# Reshaping a minibinder for a histidine kinase

Our target was a histidine kinase from Hyphomicrobiales.

Target sequence: MLRHTLSSALVATGLMIGVAHAFEMGTRDEAVVMVQRVQERFRSAGEEATFKAVNIKEFNDHDLYPFICDFSGVVVGNGGFPALVGKNLISLRDQDGRHLTQEMISIAKGPGSGWITYKWPNPQTRKMEEKSAYIERMGDYLVGVGIYPRKH

Starting binder: MEIIKKMSKMEKRGVLDYLIESGKAGDLSKEEMKELQEEFEKDPDAVLSKFSEEQIKEGLEYFKKLLKYISQ

Every structure and every change in binding here came from prediction, not from measurement.

## Y62E

We began with binder Y62, which rested against the target's R126, and the swap Y62E. This variant scored about level with the starting binder, which remained the working design. The glutamate hardly reached R126, so its opposite charge apparently went unused.

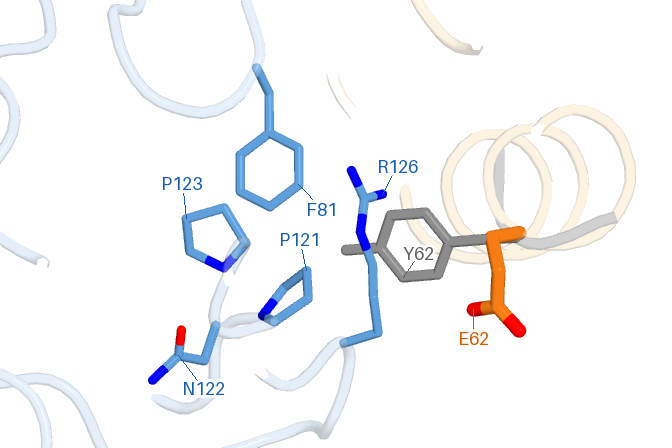
Y62E near target F81, P123 and R126, with the old side chain gray, the new one orange and target residues blue. Here and below, any dashes link polar atoms that lie close in one sampled model; some don't hold up in repeat predictions, and the text doesn't count them.

## F63L, L66I and I70E

Next came F63L, L66I and I70E together. Binder F63 had touched target A83, L66 had touched F81, and I70 had nestled among L84, L89, L92 and W120. The variant scored far below the working design and was dropped. No reliable binding arrangement emerged. Putting a charge into the greasy site around I70 was a plausible cause, though the swaps could not be separated.

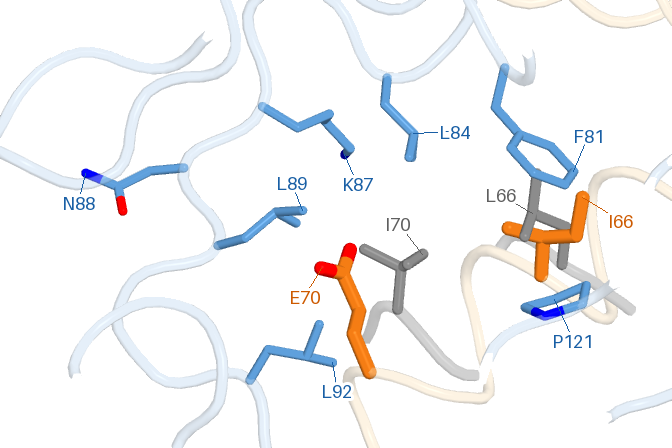
I70E and L66I near target F81, L84, L89 and L92.

## Y62D

Back at binder Y62, still against target R126, we tried Y62D. It scored above the working design and replaced it. Unlike glutamate, the shorter aspartate formed a salt bridge with R126, probably because it held its charge in a better position. Binder E21 also gained a hydrogen bond to target N60, while I70 lost contact with L84.

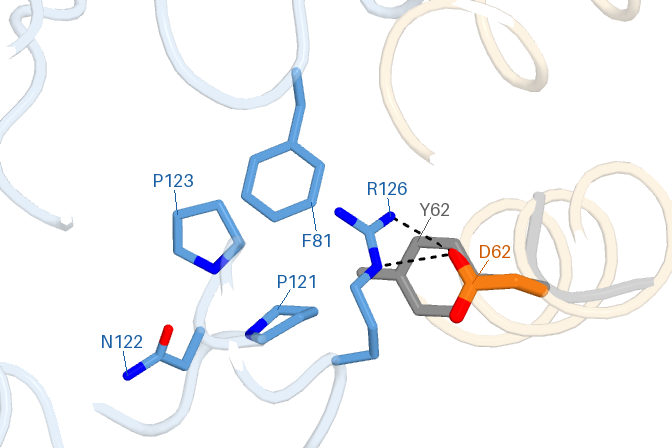
Y62D beside target R126 and the P121 to P123 stretch.

## G14K

Binder G14 only grazed target A83. With G14K, the variant fell far below the working design, so glycine stayed. The complex could no longer be modelled with confidence. Glycine has no side chain, and the likely lesson was that this spot had no room for a long, charged one.

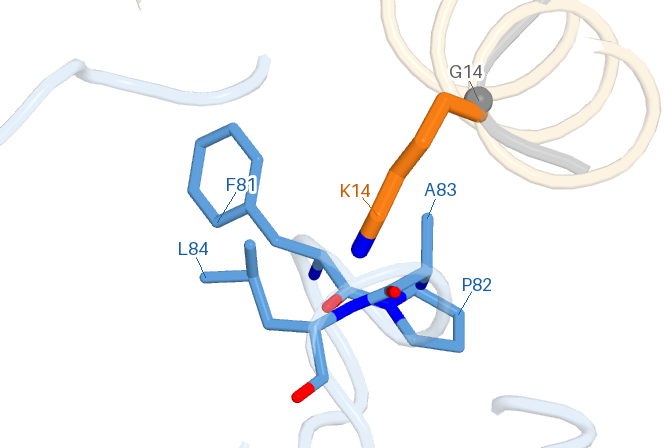
G14K, laid onto the earlier design's pose, near target F81, P82, A83 and L84.

## M10F

Binder M10 lay against target K87, and the swap was M10F. This one scored below the working design and was set aside. The ring kept K87 and added target A83, so the contacts alone did not explain the decline.

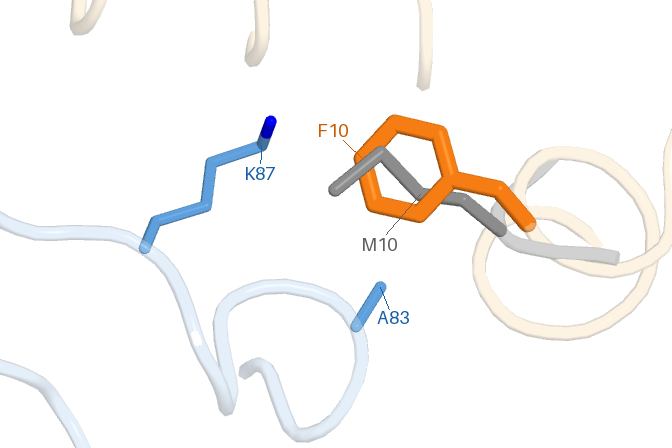
M10F beside target A83 and K87.

## E21M, K50N and E58F

Then we combined E21M, K50N and E58F. Binder E21 had a salt bridge to target K57, a hydrogen bond to N60 and contact with P123. Binder K50 and E58 had no lasting partners on the target.

The variant scored above the working design, and all three swaps were carried forward. M21 settled among target D63, Y65, G80, F81 and P123, binder F58 met R126, and N50 stayed clear. Binder D17 and Y18 also reached target F81. Burying methionine in a partly aromatic pocket may have outweighed the lost salt bridge, but no swap here was tested alone.

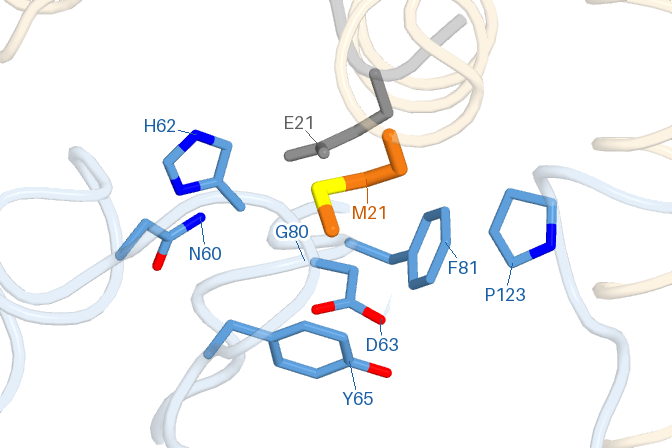
E21M among target D63, Y65, G80, F81 and P123.

## Y69F

Binder Y69 touched target L92, D94, W120, P121 and M128, and hydrogen-bonded to the backbone of K119. Y69F scored about even with the working design, and we kept tyrosine. Phenylalanine lost the hydrogen bond but retained the other neighbours, suggesting that the ring mattered more than its hydroxyl.

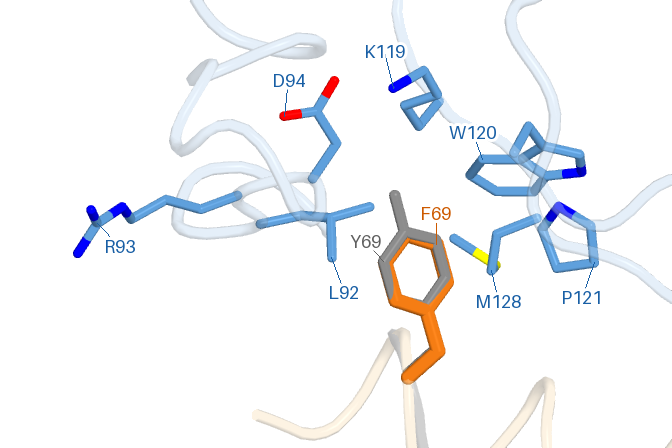
Y69F near target L92, K119, W120 and M128.

## M21F, D27E and I70V

The next variant carried M21F, D27E and I70V. Binder M21 occupied the pocket by target Y65 and F81, D27 hydrogen-bonded to H62, and I70 touched L84, K87, L89 and W120.

It scored far below the working design and went no further. F21 and E27 kept their predecessors' partners, but V70 held only W120. The binder also moved, and its I20 and M33 left target K57. Valine may have been too small, or the rigid ring at 21 may have displaced the helix.

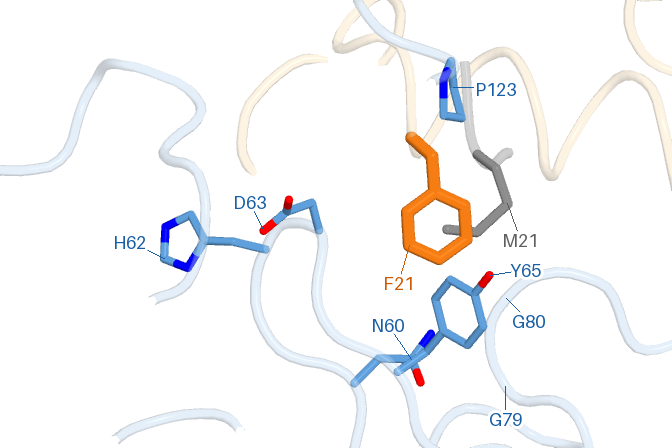
M21F near target D63, Y65, G80 and P123.

## F58E

Binder F58 leaned on target R126, and F58E restored the original glutamate. The result was roughly a tie with the working design, so F58 stayed. Glutamate now touched R126 and formed a salt bridge with it. Either chemistry seemed acceptable, which suggested that the earlier three-swap gain did not depend on this ring.

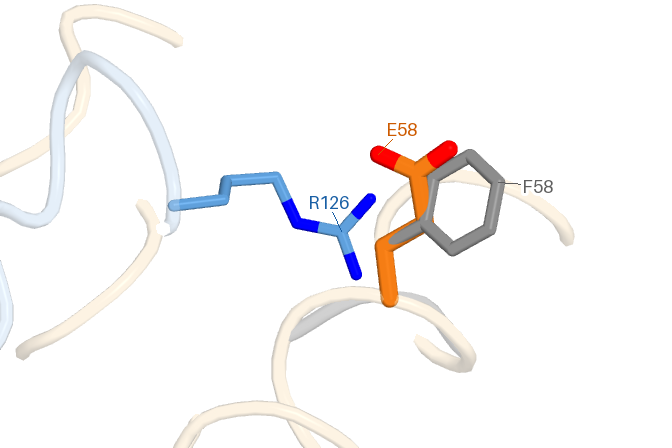
F58E beside target R126.

## M10Q, L66M and L67V

We then tried M10Q, L66M and L67V. Binder M10 by now only brushed target A83 and K87, L66 sat against F81, L84, W120 and P121, and L67 skimmed L84 and K87.

This combination landed far below the working design and was discarded. M66 kept the same neighbours, Q10 remained marginal, and V67 lost touch with the target. The binder sat differently, with its D17 and Y18 leaving target F81. That movement may have been costly, but it could not be traced to one swap.

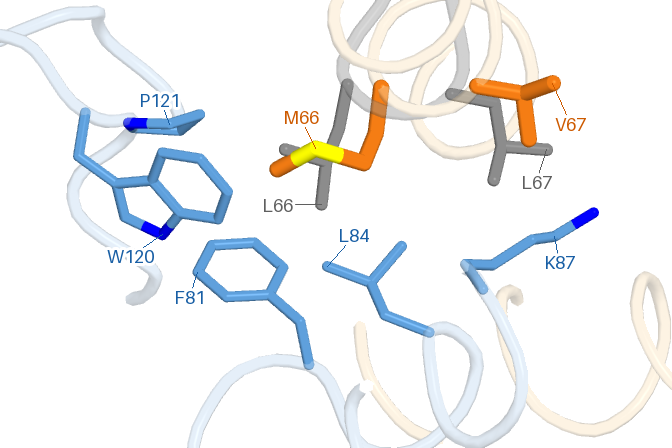
L66M and L67V near target F81, L84, K87 and W120.

## D62F

Binder D62 held its salt bridge to target R126, and the swap was D62F. The variant scored above the working design and took its place. The ring spread across target F81, P121, N122, P123 and R126, while binder Y18 regained R126.

Broad packing apparently outweighed the loss of salt bridges from both D62 and binder E61. The original tyrosine had touched only R126, but it had different binder neighbours then, so we could not simply blame its hydroxyl.

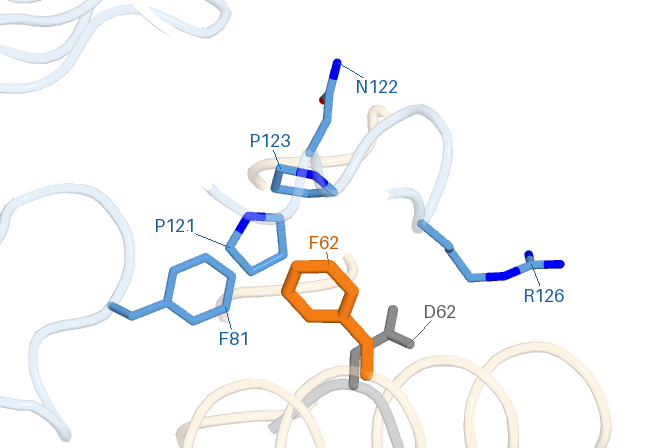
D62F among target F81, P121, N122, P123 and R126.

## D27F

In a binder loop, D27 hydrogen-bonded to target H62. D27F scored on a par with the working design and was not adopted. The ring lay against the same histidine, perhaps trading one modest interaction for another.

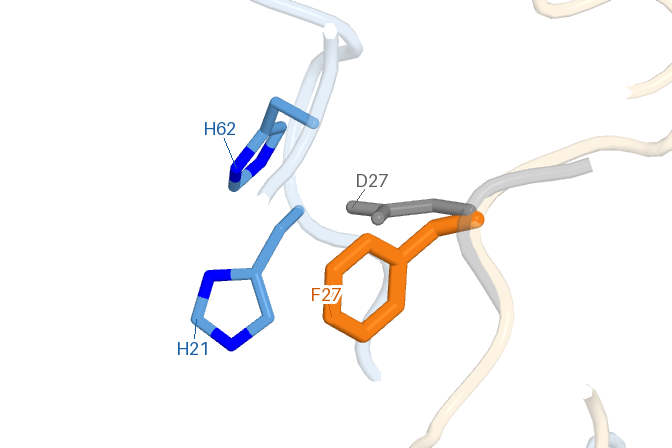
D27F near target H21 and H62, with the old binder laid onto the new pose.

## F62L

Binder F62 covered the target patch formed by F81, P121 to P123 and R126. With F62L, the design scored far below the working design, so phenylalanine stayed. Leucine touched only R126, and binder Y18 and S22 lost target R126 and P123, respectively. Being hydrophobic was apparently not enough, and the patch seemed to favor a broad, flat ring.

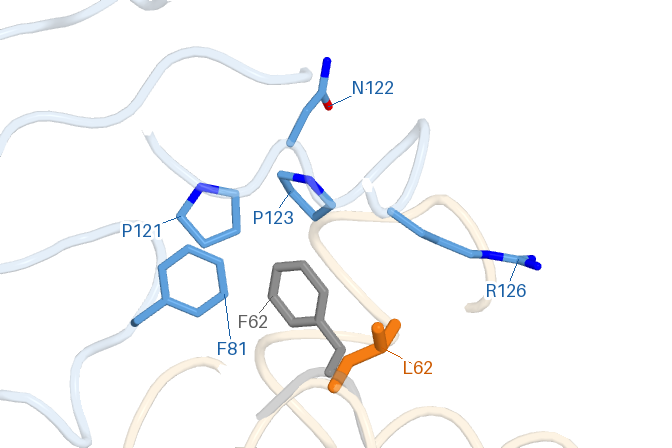
F62L near target F81, P121, N122, P123 and R126.

## E32I

Binder E32 made only glancing contact with target R3 and L6. E32I scored much the same as the working design, which we retained. Isoleucine found no regular partner, consistent with a position outside the main interface.

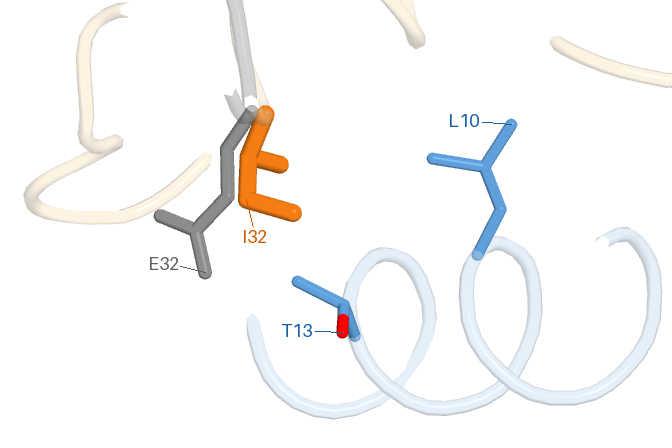
E32I near target L10 and T13, with the old binder laid onto the new pose.

## F51Q

Binder F51 sat in a loop without persistent target contacts. F51Q came out about level with the working design and was not kept. Glutamine found no partner either, which probably explained the indifference.

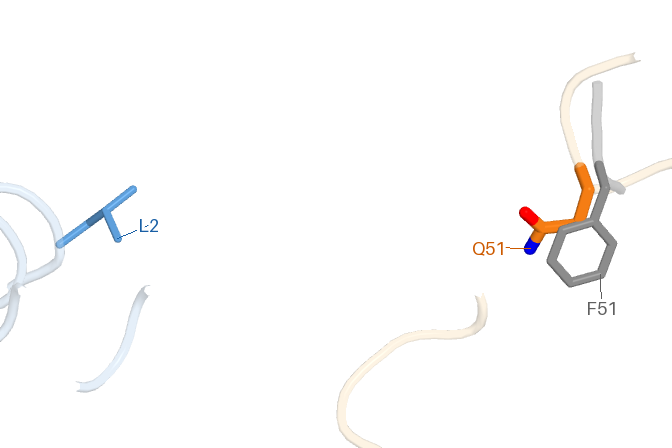
F51Q near target L2.

## L28I

Binder L28, also in a loop, had no consistent contact with the target. L28I roughly matched the working design, so leucine remained. Isoleucine likewise stayed clear, and moving the side chain's branch seemed to matter little.

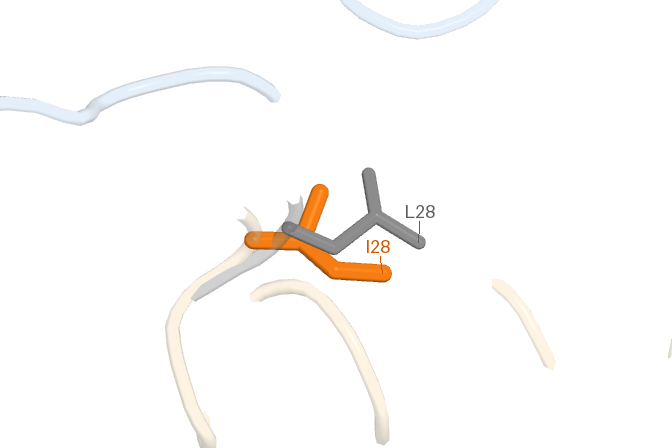
L28I, with no target residue close enough to be drawn.

## The resulting design and what the target favors

The best design overall was the one reached with D62F. Relative to the start, it carried E21M, K50N, E58F and Y62F. It scored far above the starting binder, with a confidently predicted interface.

Final binder: MEIIKKMSKMEKRGVLDYLIMSGKAGDLSKEEMKELQEEFEKDPDAVLSNFSEEQIKFGLEFFKKLLKYISQ

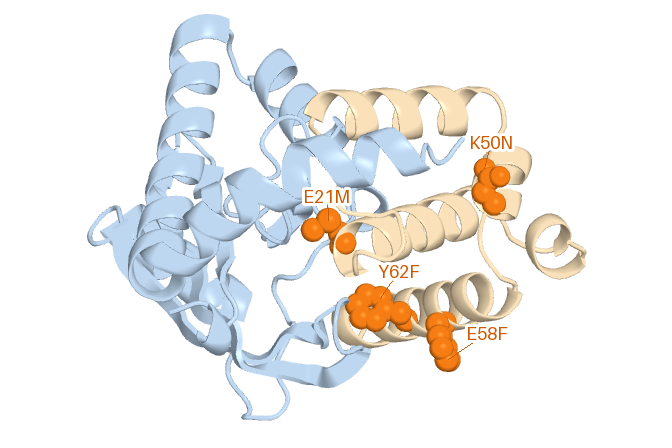
The whole final complex, with the target pale blue, the binder pale orange and side chains that differ from the start as orange spheres.

The predictions favored a largely hydrophobic interface carried by two binder helices. On one, phenylalanine at 62 covered target F81 and the P121 to R126 region. L66 and I70 met the surface around target L84 and W120, and position 69 accepted either tyrosine or phenylalanine. On the other, M21 filled the pocket by target Y65 and F81, while D17 paired with K57. The support for M21, L66 and I70 was less direct, since they changed only alongside other swaps.

Binder positions 27 and 58 tolerated either an acid or a ring, and the swaps at 28, 32 and 51 made little difference. The predictions argued against lysine at 14, phenylalanine at 10 and leucine at 62 and, more tentatively, against shrinking or charging I70. Above all, they favored close-fitting side chains around target F81, even at the price of a salt bridge.